# Substitutions in a nanobody directed at a Desulfosarcina cofactor biosynthesis protein

Target sequence: MTKIAIPTFRKRVSPVFDTCKHMLVINCKNGSEVGRESIFLDNMTLNERCRIIENLGVTVIICGGISEAFGKILKCVKIELTNGIAGEVEDVLSAYLDGCLDTPKFYMPGFNPNGERK

Starting nanobody (VHH): QVQLVESGGGLVQAGDSLTLSCAASGRTYDIRYMGWFRQHPGKEREFVASIRVVIGTTYYADSVKGRFTISRDDVKNMVYLQMNSLKPEDTAVYYCAAGTSFRRLRRASYVDYWGQGTQVTVSS

The predicted pose of the binder on its target:
Amino acid sequence: MTKIAIPTFRKRVSPVFDTCKHMLVINCKNGSEVGRESIFLDNMTLNERCRIIENLGVTVIICGGISEAFGKILKCVKIELTNGIAGEVEDVLSAYLDGCLDTPKFYMPGFNPNGERK
Amino acid sequence: QVQLVESGGGLVQAGDSLTLSCAASGRTYDIRYMGWFRQHPGKEREFVASIRVVIGTTYYADSVKGRFTISRDDVKNMVYLQMNSLKPEDTAVYYCAAGTSFRRLRRASYVDYWGQGTQVTVSS
Repeated sequence: MTKIAIPTFRKRVSPVFDTCKHMLVINCKNGSEVGRESIFLDNMTLNERCRIIENLGVTVIICGGISEAFGKILKCVKIELTNGIAGEVEDVLSAYLDGCLDTPKFYMPGFNPNGERK
Repeated sequence: QVQLVESGGGLVQAGDSLTLSCAASGRTYDIRYMGWFRQHPGKEREFVASIRVVIGTTYYADSVKGRFTISRDDVKNMVYLQMNSLKPEDTAVYYCAAGTSFRRLRRASYVDYWGQGTQVTVSS
């Protein structure tokens, strides 16, 4: 059982994780969705957000913008973090499950997937 | 850095089975895929199999589907390649590979870390 968290704004991936109000958590088994729940994050600190993520057993995060500080916190808890993603949540989730998320249609404006690794 | 160490290669006869192992160590939190490539004499490295680290989805080259099985031990950061019904054309150096992008690990250019390789020789 793998749990994927996607910060949301309406039907799209939230542009900012640090302050988003909603997070979708998807339960996956053998590469397929088997359930989901919506988590309300309003008025939560970064520490509270991290604690919820840990308590839910989330191991994958797909998000848009995220602060360097929050990103470092999440990497320390051994979560697969994919940031810089924009698009409709359902399209993003489907592309992730199919192993096809790395395409320009899902990049936030100004995102360079190779710039940080060169 | 990530270090990949293969083991399990050797000389076998056609029809035999063999299991390759790969241990990953170091800063492994960014690895999204692990897998195996092989290199026949005088040829470029070709994709054999890969597995997604978290989701566990597996991918195989057509030439090995139904004969080879890739699996992973999440706790130990170990990847295994079970090779059944081996043929002389499976003779190659087998490399453990790891990738950090969210593209499937199907091309050598997507590989960020390589092992040193282990020889598999299948005699007639």

The target is a dinitrogenase iron-molybdenum cofactor biosynthesis domain-containing protein from Desulfosarcina, or possibly one domain of it. The site spans target strand residues T2, V60, E80 and T82, a helical stretch from Y96 to D98, and loops bearing L101 and D102.

In the starting binder's CDR1, Y29 rests against target K75, while R32 lies along target E80 and hydrogen-bonds to the L81 backbone. In CDR2, R52 engages target Y96 and L97, and V54 and I55 gather around target T2. In CDR3, F102 covers target T82, L101 and D102, and R103 forms a salt bridge with D102.

Numbering is sequential along each chain and follows no antibody scheme. All structures and effects are computed, and none has been confirmed by experiment. Each variant is made from the best design so far and compared with it.

## V54A + T100N + F102T

With V54A + T100N + F102T, predicted affinity falls. In the starting binder, V54 contacts target T2, V60 and E80, T100 grazes target R117, and F102 covers the patch around target L101. Shrinking two hydrophobic side chains may cost buried surface, but the variant cannot be placed reliably, so its contacts are unknown.

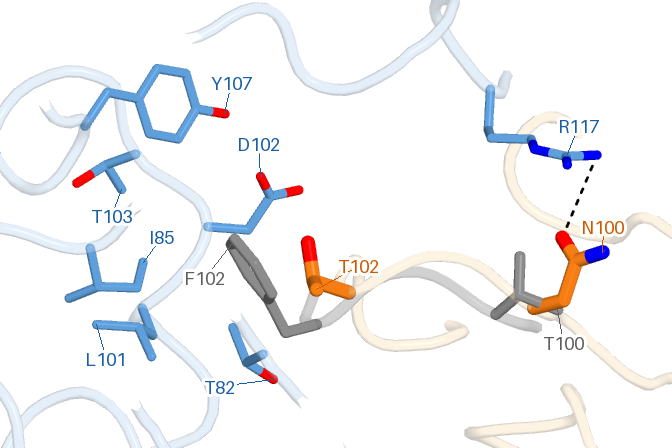
Binder F102T and T100N are shown with target T82, L101, D102 and R117, with old side chains gray, new ones orange and target residues blue. In every panel, a dashed line is a polar contact in that particular model; only those that persist from model to model count as bonds in the text.

## R104L

The modelled interface improves with R104L. This CDR3 arginine hydrogen-bonds to the backbone of target D98, whereas leucine only brushes target G99. Elsewhere, binder F102 gains packing against target F111 and binder R103 gains a hydrogen bond to target N114, although R103 also nears the like-charged target R117 and binder Y29 leaves target K75. The benefit therefore seems indirect, arising from how the neighboring loop residues settle. R104L is carried forward.

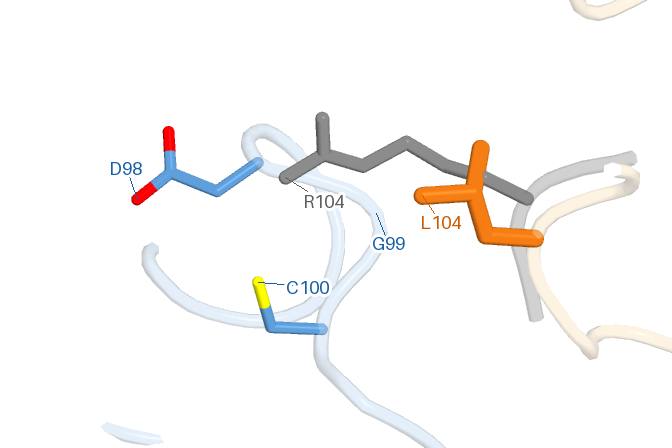
Binder R104L is shown with target D98, G99 and C100.

## Y33K + Y59H + S101V

The predicted effect of Y33K + Y59H + S101V is strongly negative. Binder Y33 in CDR1 and S101 in CDR3 make only glancing contact with target G99 and R117, respectively, while Y59 in CDR2 lies against target D98 and hydrogen-bonds to its backbone. A shorter histidine might not reach that far, but no dependable pose is available to separate the three substitutions.

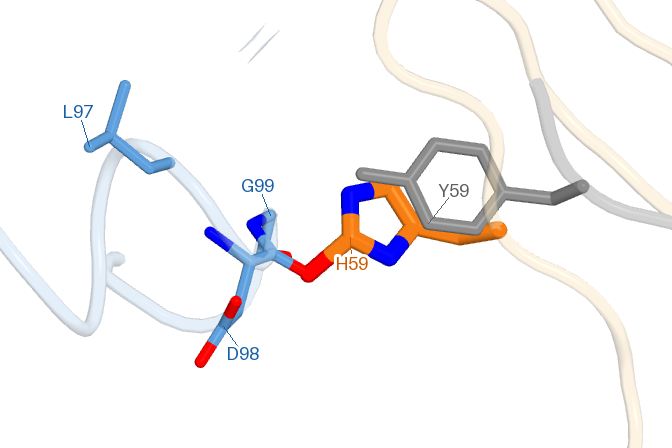
Binder Y59H appears with target L97, D98 and G99.

## V54A + I55L + F102P

V54A + I55L + F102P is computed to be unfavorable. Binder V54 has a backbone hydrogen bond to target T2 and presses against V60, but alanine merely skims that surface. L55 keeps target T2 and exchanges C28 and L97 for I4 and Y96. Proline reduces the packing of binder F102 against target T82, L101, D102 and F111 to a faint contact with D102. Thinner packing at binder positions 54 and 102 is a plausible cause.

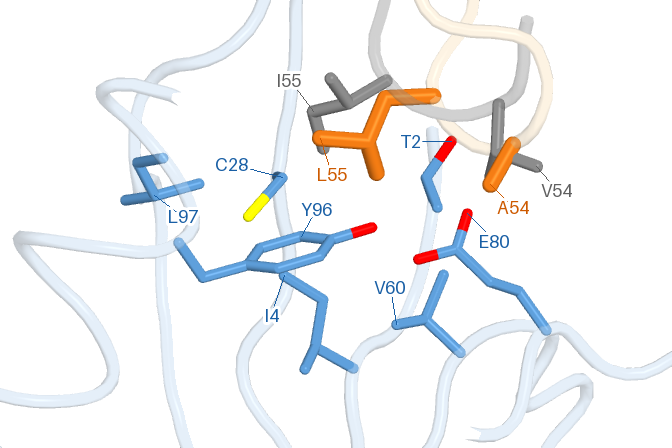
Binder I55L and V54A are drawn with target T2, I4, C28, V60, Y96 and L97.

## R32L + F102T + D112N

Predicted affinity falls sharply with R32L + F102T + D112N. In the best design so far, R32 lies along target E80 and hydrogen-bonds to T82 and the L81 backbone, and D112 in CDR3 forms a salt bridge with target R117. The variant removes both binder charges along with the F102 ring. Its placement is uncertain, and any of these losses could contribute.

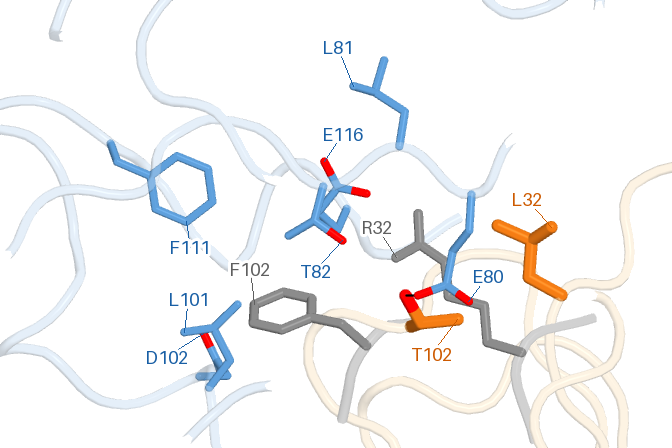
Binder F102T and R32L are shown with target E80, L81, T82, L101 and F111.

## V53F + V54A + F102T

Under V53F + V54A + F102T, the modelled interface deteriorates markedly. Binder V53 has no persistent target contact, so a bulky ring there might act through the shape of CDR2. The other two substitutions trim side chains that rest on target V60 and the L101 patch. No reliable pose emerges to distinguish these explanations.

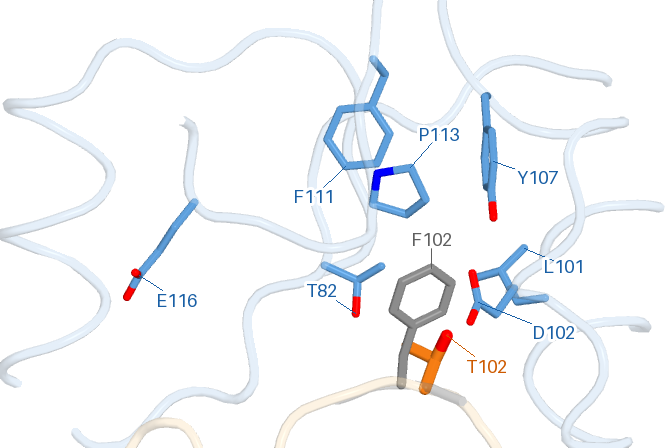
Binder F102T appears with target T82, L101, D102 and F111.

## V54A + A108V + Y110D

V54A + A108V + Y110D has a negative predicted effect. In the binder's CDR3, A108 makes no lasting contact and Y110 only grazes target R117, leaving V54 as the most engaged of the three. The new contacts are unresolved. Every variant containing V54A fares worse, which suggests that the valine matters, although the substitution is never tested alone.

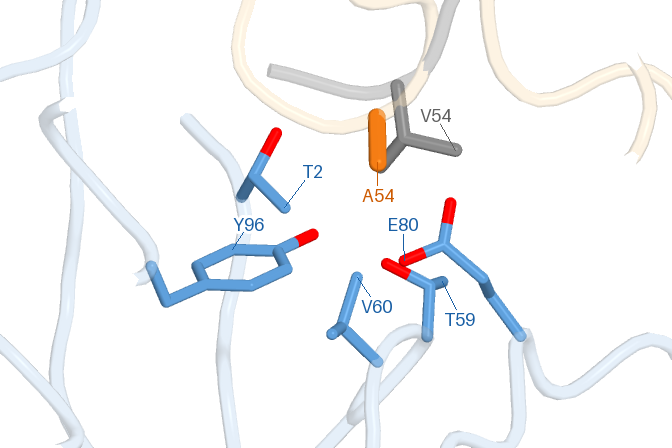
Binder V54A is drawn with target T2, T59, V60 and E80.

## R32M + R52Y + D112S

The combination R32M + R52Y + D112S is computed to be highly unfavorable. Binder R52 leans on target Y96 and hydrogen-bonds to the backbones of Y96 and L97, a pattern that tyrosine's single hydroxyl is unlikely to reproduce. Methionine lacks the donor groups of binder R32, and serine cannot form a salt bridge with target R117. Lost polar contacts may explain the result, but the variant has no trustworthy pose.

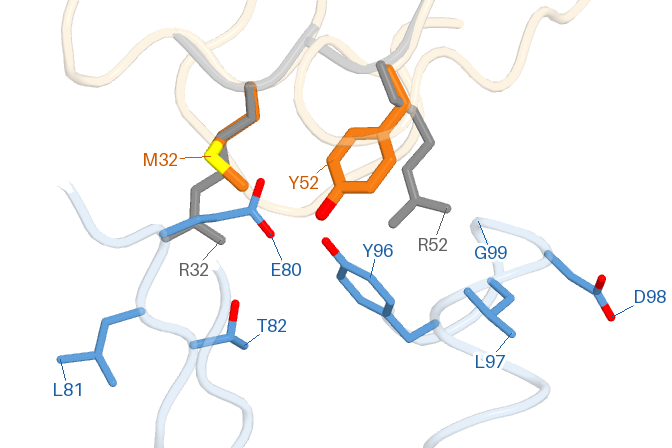
Binder R52Y and R32M are laid onto the earlier design's pose, with target E80, L81, T82, Y96 and L97.

## V54Y

V54Y alone makes predicted affinity fall steeply. The compact binder valine sits against target V60 while its backbone hydrogen-bonds to target T2. Tyrosine is probably too large for this close approach to the strands, although no clash can be confirmed because the variant's position is uncertain.

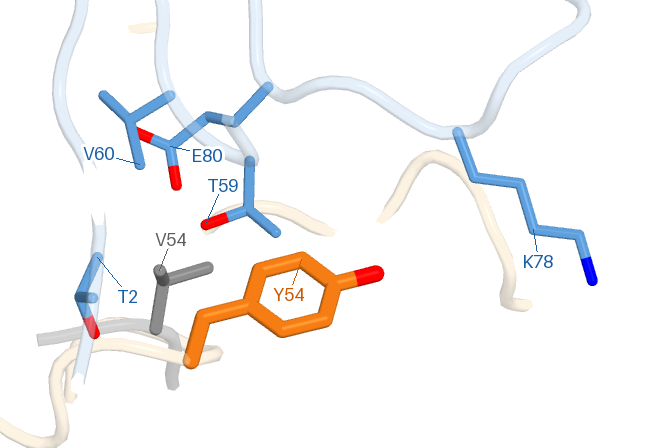
Binder V54Y is shown with target T2, T59, V60, K78 and E80.

## I55L

Predicted affinity rises with I55L. The CDR2 isoleucine contacts target T2, C28 and L97, whereas leucine retains only T2, and binder R52 loses its hydrogen bond to the target L97 backbone. These contacts do not explain the gain. I55L joins R104L in the best design so far.

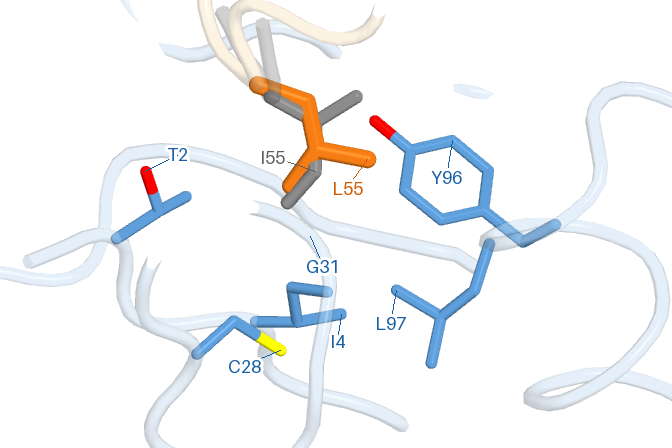
Binder I55L appears with target T2, C28, Y96 and L97.

## R32Y

The modelled interface deteriorates severely with R32Y. The long, flexible binder arginine runs beside acidic target E80 and hydrogen-bonds to T82 and the L81 backbone. A rigid, neutral ring probably cannot supply that combination of reach, charge and donor groups. No convincing pose is obtained for the variant.

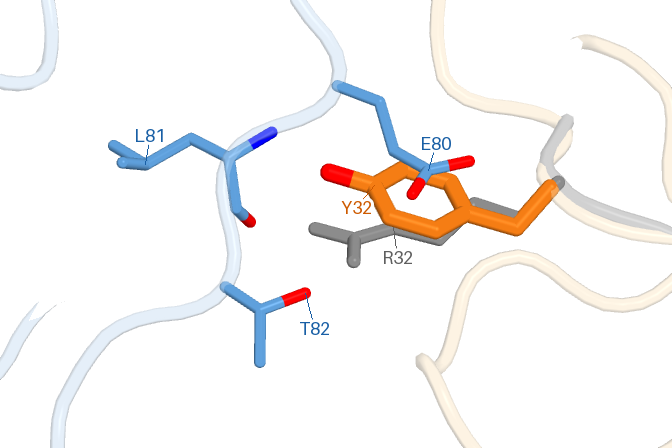
Binder R32Y is laid onto the earlier design's pose, with target E80, L81 and T82.

## L55P + F102Y + S109D

For L55P + F102Y + S109D, the predicted effect is strongly negative. Proline may distort CDR2 where binder L55 meets target T2, and tyrosine adds a hydroxyl to a closely packed ring. Binder S109 has only marginal contact with target R117, and any attraction from aspartate there fails to rescue the combination. The new contacts cannot be assigned.

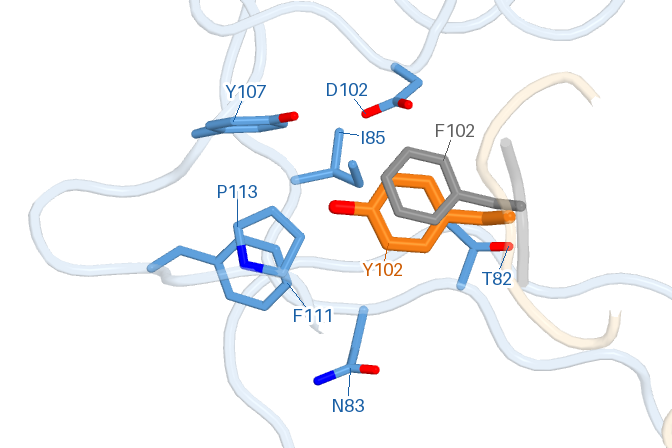
Binder F102Y is drawn with target T82, N83, I85, D102 and F111.

## F102Y

On its own, F102Y is computed to be unfavorable. Tyrosine keeps the contacts with target T82 and D102 but loses those with hydrophobic L101 and F111. Binder R103 also leaves target P113, while binder V54 and L55 gain packing against target E80 and Y96, respectively. The hydroxyl appears poorly suited to the nonpolar patch that phenylalanine occupies in this pose.

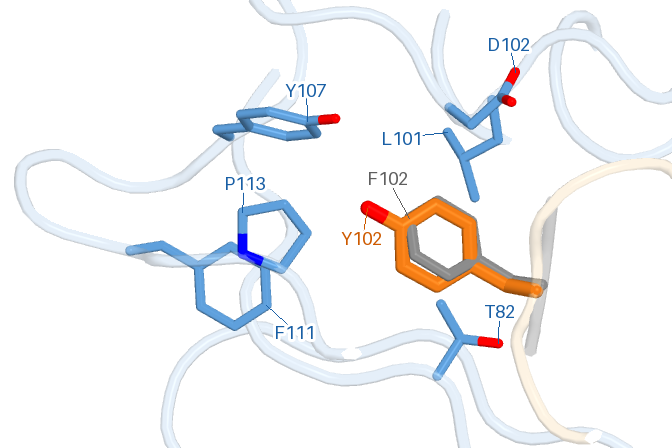
Binder F102Y is shown with target T82, L101, D102, F111 and P113.

## L104W

With L104W, predicted affinity falls. Where leucine only brushes target G99, tryptophan lies against target D102, Y107, F111, P113 and E116 and hydrogen-bonds to E116. The binder shifts, bringing its Y59 against target D98 and G99, while its F102 gains target E80 and loses D102. Binder R32 gives up its hydrogen bonds to target L81 and T82. The losses elsewhere apparently outweigh the extensive local packing.

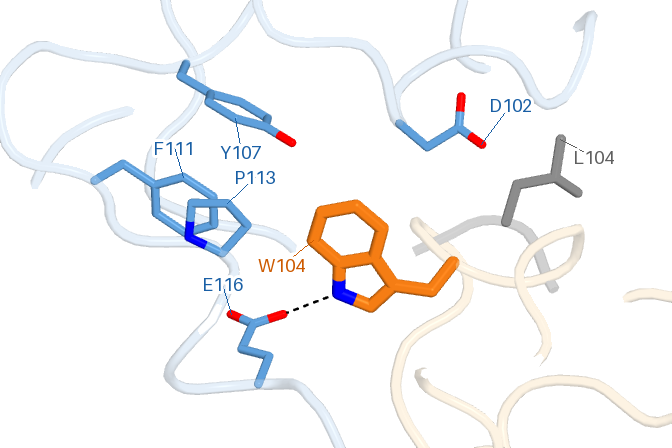
Binder L104W appears with target D102, Y107, F111, P113 and E116, with the old binder laid onto the new pose.

## L104A

L104A has a large negative predicted effect. Alanine makes no persistent target contact, and the pose again moves. Binder Y33 gains packing and a hydrogen bond with target E80, and binder Y59 meets target D98, but hydrogen bonds are lost from binder R32 to target L81 and T82 and from binder R52 to target Y96. Despite its slight contact with target G99, leucine may help hold this particular design in position.

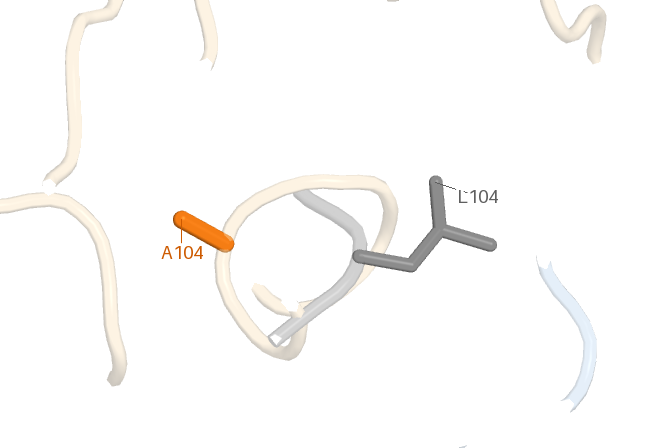
Binder L104A is shown with the old binder laid onto the new pose and no target residue near enough to draw.

## T57K + F102T + L104A

The modelled interface improves greatly with T57K + F102T + L104A. In a shifted pose, K57 in CDR2 rests against target G31 and L97, where threonine only grazes G31. Binder T102 leaves the phenylalanine's patch to contact and hydrogen-bond with target E80, and binder A104 sits against target D102. Binder R52 gains a salt bridge to target E80, V54 packs against the same glutamate, and Y59 hydrogen-bonds to the target L97 backbone. Binder R32 loses its bonds to target L81 and T82, and R103 leaves target P113.

L104A is unfavorable alone, and F102T otherwise appears only in unfavorable combinations, so the substitutions probably cooperate to support a different arrangement. T57K is never isolated, and no single change can take the credit. All three are kept.

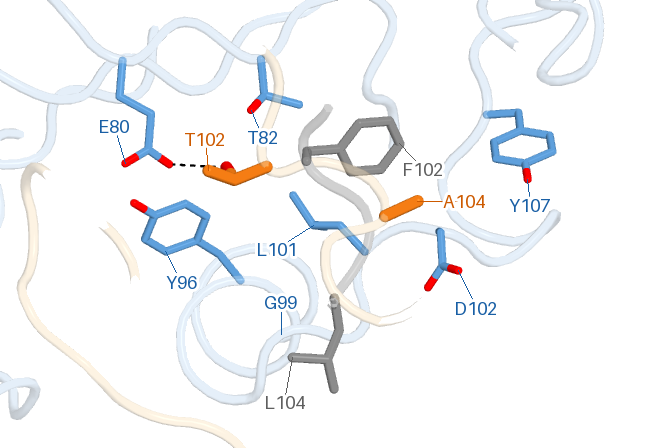
Binder F102T and L104A are drawn with target E80, T82, G99, L101 and D102.

## The design with I55L + T57K + F102T + R104A

The best design overall carries these four substitutions, reaching A104 by way of leucine. Its predicted affinity is far above that of the starting nanobody, and its interface is modelled with moderate confidence.

Final sequence: QVQLVESGGGLVQAGDSLTLSCAASGRTYDIRYMGWFRQHPGKEREFVASIRVVLGKTYYADSVKGRFTISRDDVKNMVYLQMNSLKPEDTAVYYCAAGTSTRALRRASYVDYWGQGTQVTVSS

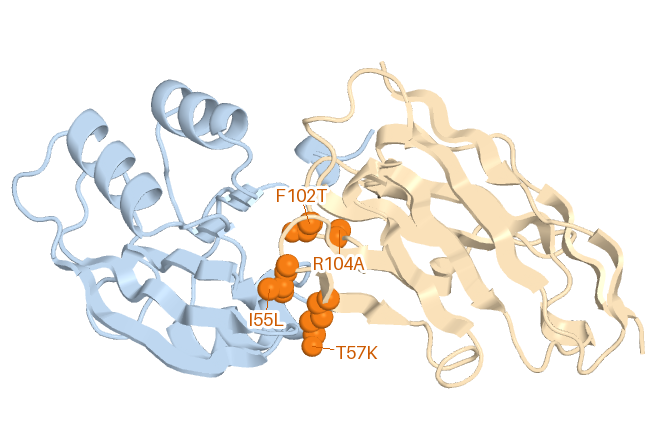
The whole final complex is shown with the target pale blue, the binder pale orange and side chains that differ from the start as orange spheres.

## What the predictions favor at this site

The predictions favor a binder that surrounds target E80 with positive charge and hydrogen-bond donors. Binder R52 supplies the salt bridge while also holding target Y96, T102 adds a hydrogen bond, and R32 lies alongside and bonds to the target I79 backbone. The rest of CDR2 is best served by a compact valine at 54 against target T59 and V60, leucine at 55 against target T2 and G31, and a long lysine at 57 and tyrosine at 59 around target L97.

In CDR3, the favored design has complementary charges: binder R103, R107 and D112 pair with target E116, D102 and K118, respectively, although none of these pairs is tested alone. Binder positions 102 and 104 appear to depend on the pose. Phenylalanine and leucine suit the earlier arrangement, while the smaller threonine and alanine, together with K57, suit the preferred one.

The predictions argue against tyrosine at binder positions 32, 54 and 102, tryptophan at 104, and alanine at 104 introduced alone. They also caution against judging a substitution by its local contacts, since added packing at one position can come with lost hydrogen bonds in another loop.